The starting design is a helical minibinder of 90 residues, modeled against an antibiotic biosynthesis monooxygenase from Chitinolyticbacter.

Target sequence: MFSQIVQFRLLAATEVDHFEALIDEMIAWLRAQPGFAGYQLFRAGRDGIDLIHWHDEAGCRASLAAFIETRLAQVLMALCEPQCNSFFGACRRWNGGTSLLLRQD

Starting binder sequence: SEEEIEREIEEEIKKILKVARQIQVPEADELIFKIKFLKYYVEFQLEEVKKIGDEEERIRLLKEKLRALRRELRKLRRELRRIERRRRRR

Predicted starting complex, target first:
Amino acid sequence: MFSQIVQFRLLAATEVDHFEALIDEMIAWLRAQPGFAGYQLFRAGRDGIDLIHWHDEAGCRASLAAFIETRLAQVLMALCEPQCNSFFGACRRWNGGTSLLLRQD
Amino acid sequence: SEEEIEREIEEEIKKILKVARQIQVPEADELIFKIKFLKYYVEFQLEEVKKIGDEEERIRLLKEKLRALRRELRKLRRELRRIERRRRRR
């Protein structure tokens, strides 16, 4: 499993419900991509972290390359502060039960 | 002027995006993702600041935002140089 993790901050003017509806659209797009394994969104006020899980690195990077060219990506990014942090990595250890965080199969 | 700084930022964004797209390695796509955040802020949210009617407040906010954008852009340029250097190493 390989994951993309992004830390972002919503603009003060961004309506949270509008952002969440666009996230639903993004999730639908992600589910159509080869190797999509799951999505998690965490928010504390305007601060957010999302995690996109993939079966392997190749699927992750191919879908990223496609996503950044979509209109959906443009609209979502325009709702955020211009600074973001990102992390890409393999899941090296998992010690958890069935939860909302991650499904392995 | 603020207009000149904004134009410089827009030109630099175009330049680094073009270079990043030409590299064609996985790390370049990660950087393009970050560049897009900056690009769309300039295209959409900076325009909202320009609509402020009070000239003093408009200029103050533009200066603040443009300084922040220049700092972030320098960060992205450093990241691009690291990707280019890593591509060339053995």

The binder lays its second helix across target helices, strands and loops. Its Phe33, Phe37, Tyr40, Tyr41 and Phe44 meet a largely nonpolar surface, while its Arg21, Glu30 and Lys36 form salt bridges. All structures here are computed, and every effect on binding is a prediction drawn from them, not a measurement. Each variant is compared with its parent, the best design up to that point.

## Variant 1

What does p.Glu30Pro/p.Lys36Tyr/p.Glu72Val do? Binder Glu30 pairs with target Arg61 and touches Phe88, binder Lys36 pairs with target Glu69, and binder Glu72 touches target Gln83.

Result: The combination is predicted to be neutral, and the parent stays. Pro30 retains target Phe88, Tyr36 meets target Ile68 and hydrogen-bonds to Glu69, and Val72 makes no steady contact. Gains and losses may cancel.

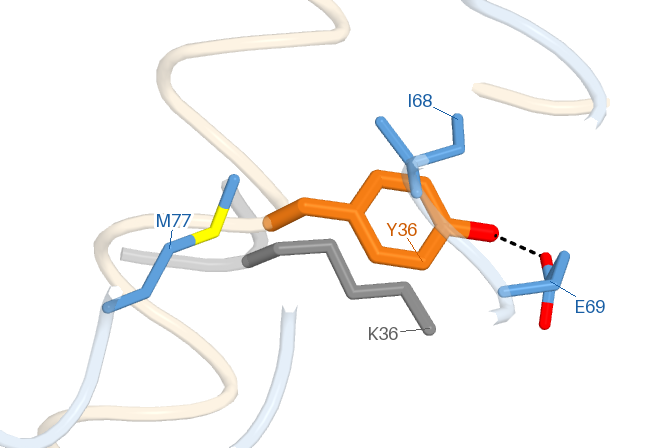
p.Lys36Tyr near target Ile68, Glu69 and Met77, with the old side chain gray, the new one orange and target residues blue. These views use one predicted model apiece and draw its polar contacts as dashes; the text counts only contacts that most of the models share.

## Variant 2

Binder Tyr41, on the second helix, rests against target loop residues Leu11 and Pro82. How does p.Tyr41Trp fare?

Result: It is a far better predicted binder and becomes the parent. Trp41 lies against target Glu81 and Pro82, and binder Phe33 gains target Ser86. The broader indole ring probably covers this loop more fully.

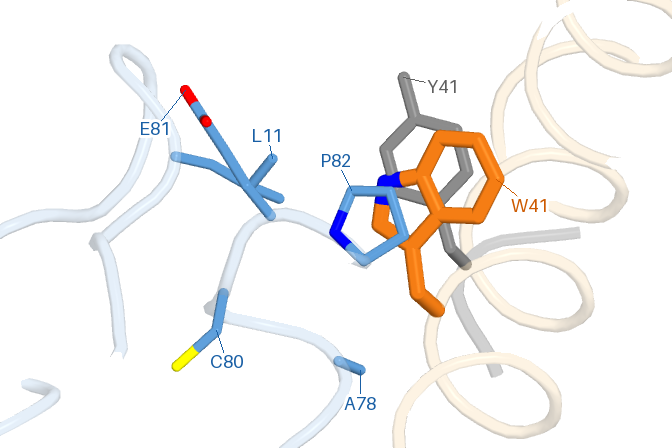
p.Tyr41Trp beside target Leu11, Glu81 and Pro82.

## Variant 3

What follows from p.Ile16Val/p.Ile23Leu/p.Lys36Tyr? The binder's two first-helix isoleucines make no steady target contact, while its Lys36 touches target Ile68 and pairs with Glu69.

Result: This variant ranks higher, and all three substitutions are carried forward. Val16 and Leu23 stay off the interface. Tyr36 lies against target Ile68 and Glu69, hydrogen-bonding to the latter. Its ring may suit that helix, but no substitution can be credited alone, and Tyr36 also appeared in the neutral variant 1.

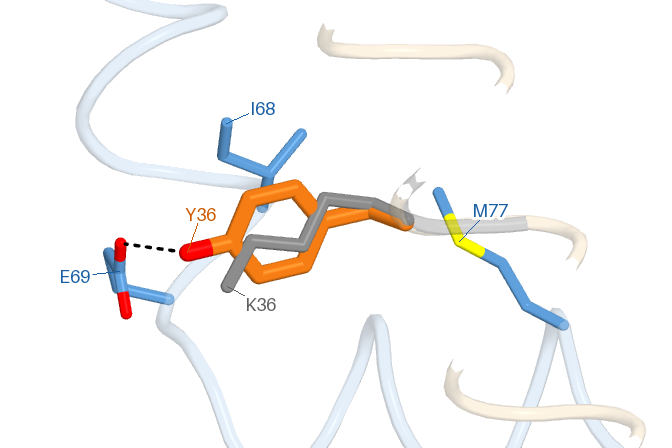
p.Lys36Tyr beside target Ile68, Glu69 and Met77.

## Variant 4

Binder Phe33 nestles among target Val6, Leu64, Ile68, Met77, Cys84 and Ser86. What happens with p.Phe33Val?

Result: The substitution is predicted to be deleterious and is dropped. Val33 touches target Leu64, Ser86 and Phe88 but loses the rest. Valine is probably too short to fill this hydrophobic pocket.

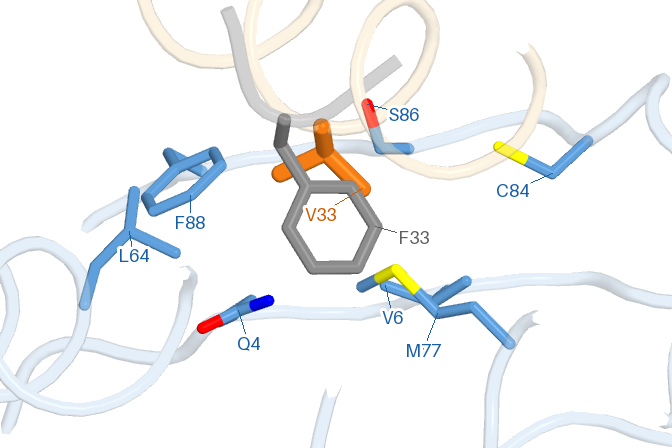
p.Phe33Val among target Val6, Leu64, Met77, Cys84, Ser86 and Phe88.

## Variant 5

Binder Tyr40 hydrogen-bonds to the backbone of target Ile68 and lies against Ala73, Gln74 and Met77. What is the effect of p.Tyr40Asp?

Result: It ranks far lower and is discarded. The model cannot place this binder with confidence, so new contacts are unknown. A short carboxylate presumably replaces neither the ring's packing nor its hydrogen-bond donor.

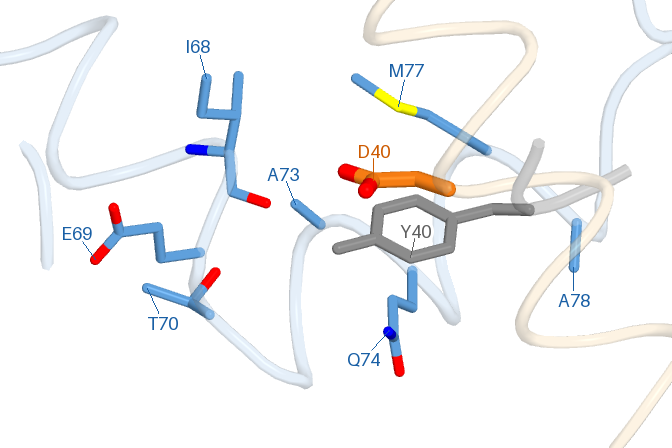
p.Tyr40Asp with target Ile68, Ala73, Gln74 and Met77.

## Variant 6

How does p.Tyr40Glu compare, putting a longer acid in place of the binder tyrosine that spans target Ile68, Ala73, Gln74 and Met77?

Result: This is a much poorer predicted binder than the parent, which stays. Again no reliable binding arrangement emerges. Extra length apparently cannot make up for placing a charge where a ring sat.

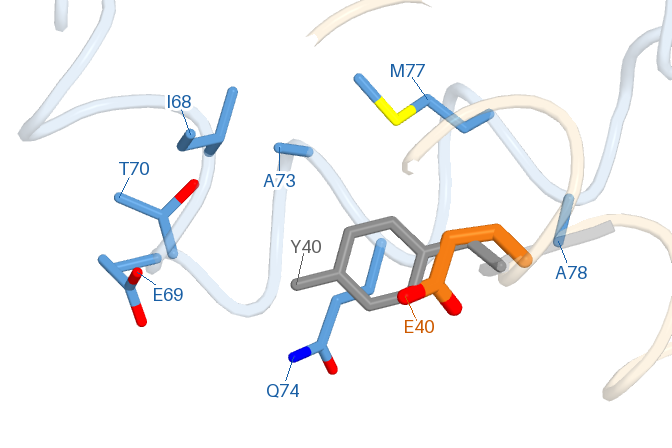
p.Tyr40Glu with target Ile68, Ala73, Gln74 and Met77.

## Variant 7

Binder Phe44, further along the second helix, touches target Ala78. What comes of removing its side chain with p.Phe44Gly?

Result: The change is predicted to be beneficial and joins the parent. Gly44 only grazes target Ala78. The contacts do not explain the gain, especially as glycine usually destabilizes helices, though the bulky ring may have fitted awkwardly.

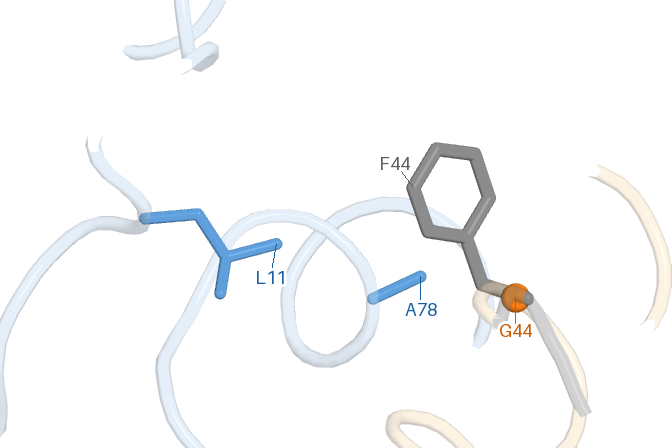
p.Phe44Gly near target Leu11 and Ala78.

## Variant 8

What about p.Phe37Leu/p.Tyr40Gln/p.Glu72Ala? Binder Phe37 meets target Met77, Cys80 and Cys84, binder Tyr40 holds its site around target Ile68 and Met77, and binder Glu72 hydrogen-bonds to target Gln83.

Result: The variant ranks far lower and is set aside, with its placement on the target uncertain. Losing Tyr40 is a plausible cause given variants 5 and 6, but the other substitutions may contribute.

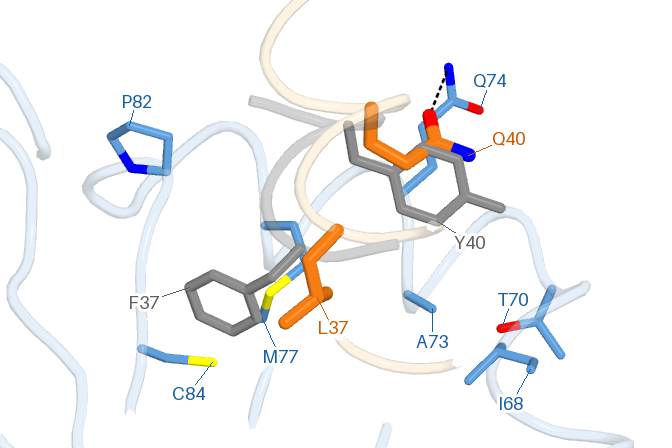
p.Tyr40Gln and p.Phe37Leu with target Ile68, Gln74, Met77 and Cys84.

## Variant 9

Binder Tyr36 rests on target Ile68 and Glu69 and hydrogen-bonds to Glu69. What does p.Tyr36Phe change?

Result: It is predicted to be neutral, so tyrosine stays. Phe36 keeps the packing without the hydrogen bond, suggesting that the hydroxyl adds little.

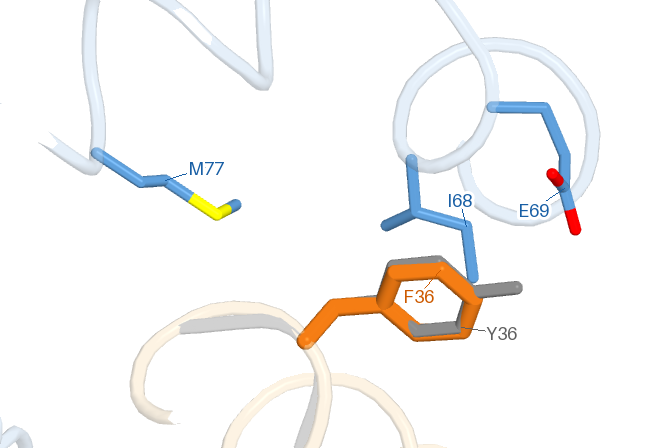
p.Tyr36Phe beside target Ile68, Glu69 and Met77.

## Variant 10

Binder Ala68, on the third helix, has no steady target contact. How does p.Ala68Glu rank?

Result: It ranks about level with the parent and is not adopted. The glutamate also stays clear of the target, which probably explains the indifference.

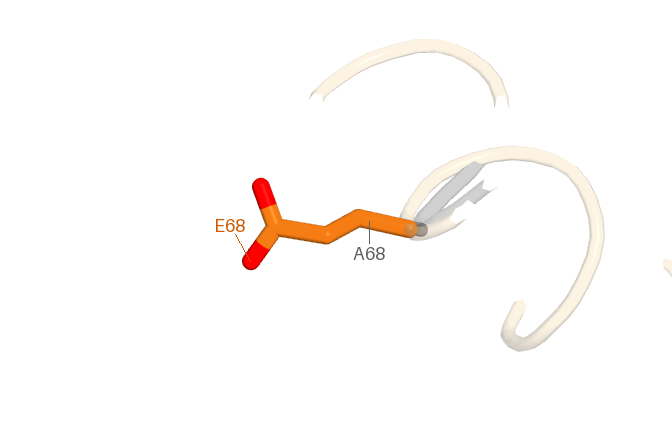
p.Ala68Glu, with no target residue close enough to draw.

## Variant 11

Binder Glu30 forms a salt bridge with target Arg61 and touches Phe88. What does p.Glu30Pro do alone?

Result: The prediction is neutral, leaving the parent unchanged. Pro30 touches target Ser86 instead, and binder Asp29 picks up target Phe88. The salt bridge seems dispensable, and proline may be tolerated because it sits near the start of the helix.

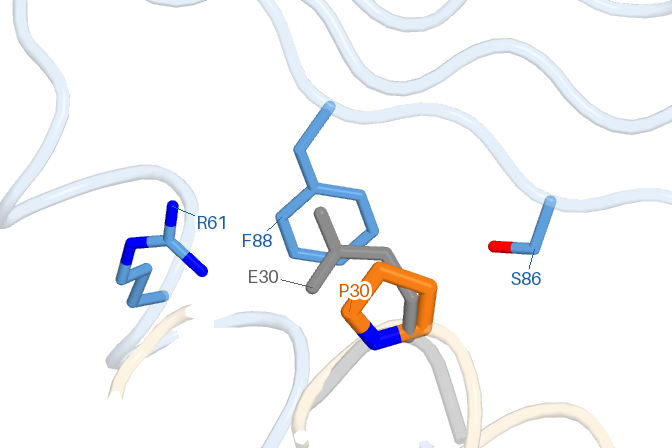
p.Glu30Pro near target Arg61, Ser86 and Phe88.

## Variant 12

Binder Lys34 leans on target Cys84. What does reversing its charge with p.Lys34Glu bring?

Result: The ranking hardly moves, and lysine stays. Glu34 keeps target Cys84 and hydrogen-bonds to the side chain and backbone of Ser86, while binder Phe33 loses that serine. The new bonds may merely replace bonds to water.

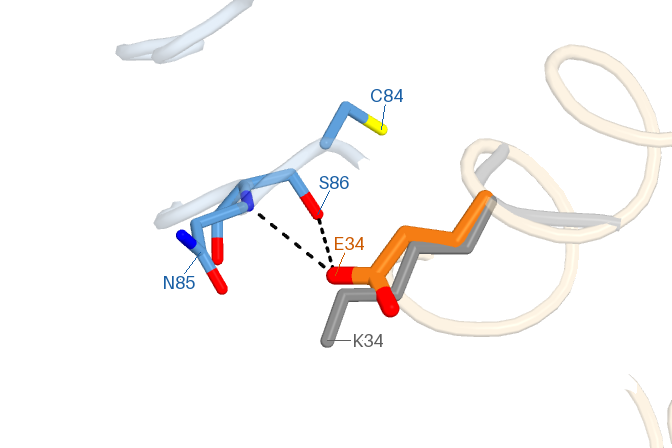
p.Lys34Glu beside target Cys84, Asn85 and Ser86.

## Variant 13

Binder Ile83, in the third helix, makes no steady contact with the target. What is the effect of p.Ile83Leu?

Result: This is an equivalent predicted binder and is not kept. Leu83 also lies off the interface, where such a conservative swap would be expected to matter little.

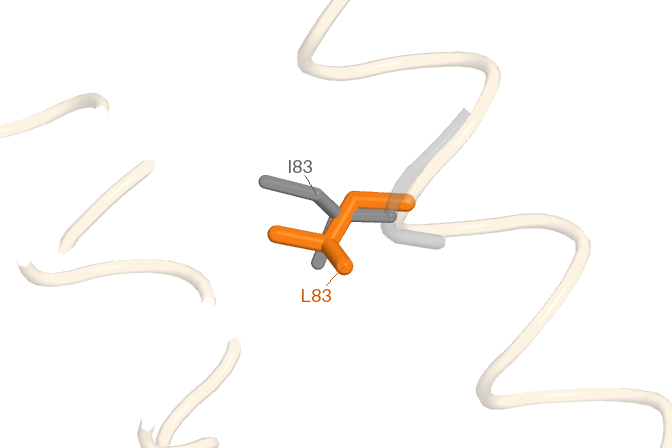
p.Ile83Leu, with no target residue near enough to show.

## Variant 14

Binder Phe37 sits against target Met77, Cys80 and Cys84. How does the larger ring of p.Phe37Trp fare?

Result: It is predicted to be neutral, and the parent stands. Trp37 adds target Val6, Phe8 and Pro82 and a hydrogen bond to the Glu81 backbone. However, binder Phe33 loses target Ile68 and Cys84, and binder Lys34 loses that cysteine too, perhaps offsetting the gain.

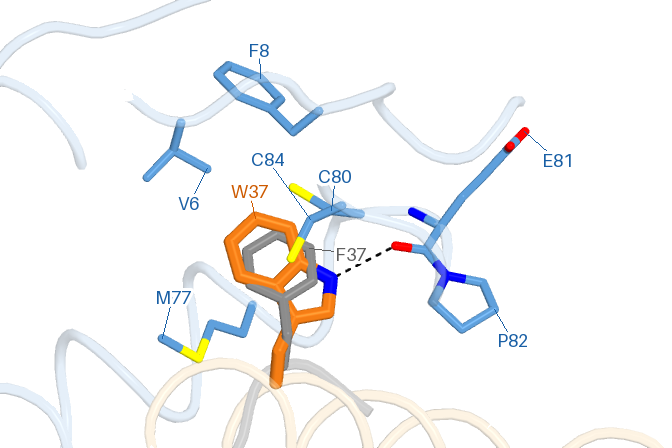
p.Phe37Trp among target Val6, Phe8, Met77, Glu81, Pro82 and Cys84.

## Variant 15

What if p.Phe37Arg places a charge where the binder's ring meets target Met77, Cys80 and Cys84?

Result: The variant ranks about the same and is not retained. Arg37 still touches target Met77 and Cys84, and binder Leu38 gains target Pro82, though binder Phe33 loses some contacts. Arginine's long aliphatic stem may stand in for the ring.

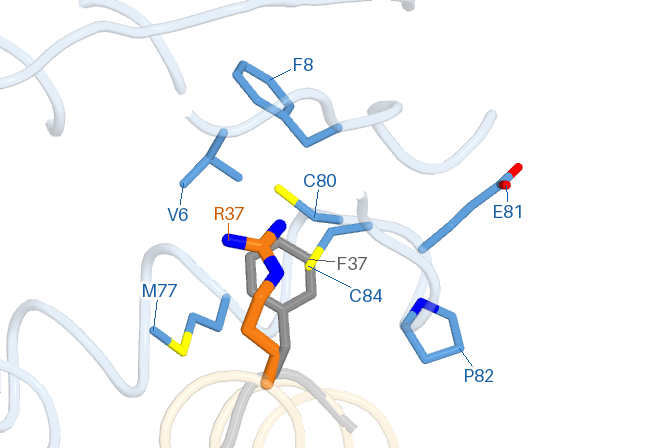
p.Phe37Arg near target Met77, Cys80, Pro82 and Cys84.

## Variant 16

Binder Phe33 occupies the pocket of target Val6, Leu64, Ile68, Met77, Cys84 and Ser86. What does p.Phe33Tyr do there?

Result: A neutral effect is predicted, so phenylalanine stays. Tyr33 gains target Gln4, gives up Leu64 and Ser86, and keeps the rest. Either ring appears able to fill the pocket.

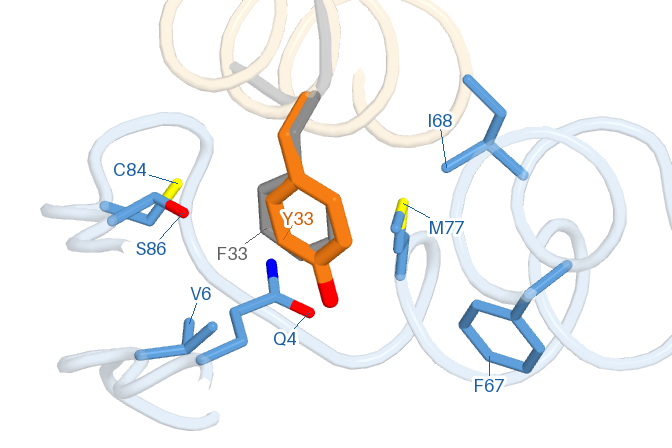
p.Phe33Tyr among target Gln4, Val6, Ile68, Met77 and Cys84.

## Variant 17

How does p.Phe33Ile/p.Leu38Glu/p.Glu43Ser compare? Binder Phe33 fills the pocket by target Val6 and Met77, while binder Leu38 and Glu43 just brush target Pro82 and Gln74, respectively.

Result: It is a poorer predicted binder and is dropped. Ile33 reaches only target Leu64 and Phe88, the other two positions remain marginal, and binder Trp41 loses target Glu81. An underfilled pocket would echo variant 4, although this combination cannot isolate the cause.

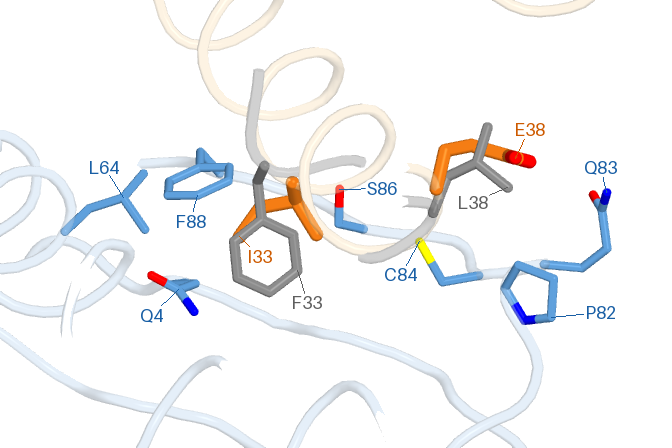
p.Phe33Ile and p.Leu38Glu with target Leu64, Pro82, Cys84 and Phe88.

## Variant 18

Binder Glu30 pairs with target Arg61 and touches Phe88. What follows from p.Glu30Arg?

Result: The charge reversal is predicted to be neutral and is not adopted. Arg30 lies against target Ser86 and Phe88 without the salt bridge, again suggesting that this ion pair contributes little.

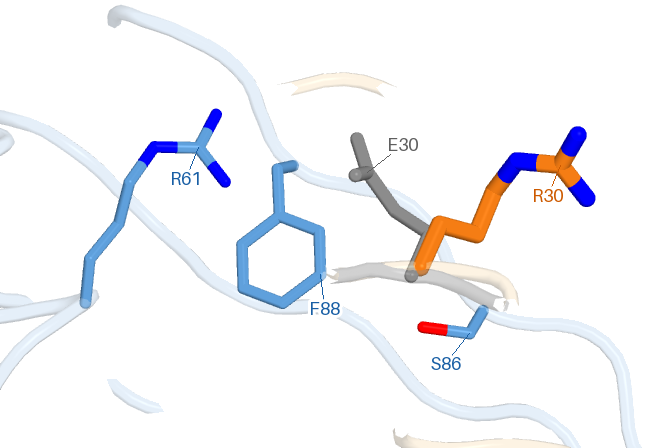
p.Glu30Arg near target Arg61, Ser86 and Phe88.

## Variant 19

Binder Tyr40 still bonds to the target Ile68 backbone and rests on Ala73, Gln74 and Met77. How does p.Tyr40Glu fare now that the parent carries Gly44?

Result: It ranks far lower and is discarded. Glu40 touches target Gln74 and Met77 but loses Ala73 and the backbone hydrogen bond. Glutamate cannot ordinarily donate that bond, and its charge probably suits this patch poorly.

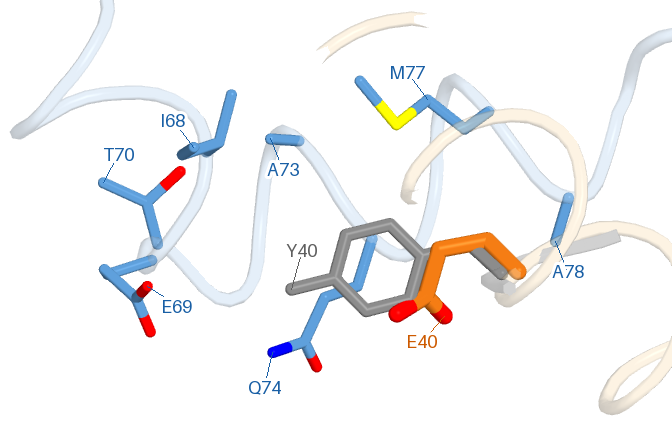
p.Tyr40Glu beside target Ile68, Ala73, Gln74 and Met77.

## The resulting design

The best design is variant 7, which carries p.Ile16Val/p.Ile23Leu/p.Lys36Tyr/p.Tyr41Trp/p.Phe44Gly. It is a far better predicted binder than the start, and its interface is modeled with confidence.

Final binder sequence: SEEEIEREIEEEIKKVLKVARQLQVPEADELIFKIYFLKYWVEGQLEEVKKIGDEEERIRLLKEKLRALRRELRKLRRELRRIERRRRRR

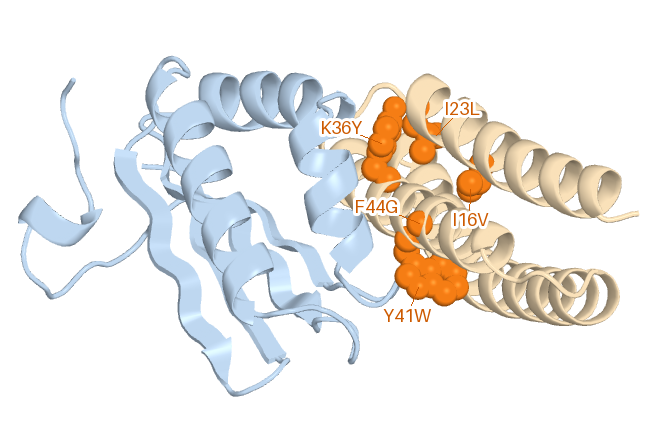
The final complex, with the target pale blue, the binder pale orange and side chains that differ from the start as orange spheres.

## What this target wants

The predictions favor aromatic side chains along the binder's second helix: phenylalanine or tyrosine at 33 in the pocket by target Val6 and Met77, tyrosine at 40 reaching the target Ile68 backbone, and tryptophan at 41 over target Glu81 and Pro82. Tyrosine and phenylalanine serve equally at binder position 36, while 37 accepts phenylalanine, tryptophan or arginine. At 44, glycine is preferred to phenylalanine.

The charges at binder positions 30 and 34 appear adjustable, and extra contacts or hydrogen bonds do not by themselves improve predicted binding. Above all, the predictions argue against an acid at binder position 40 or a small branched side chain at 33.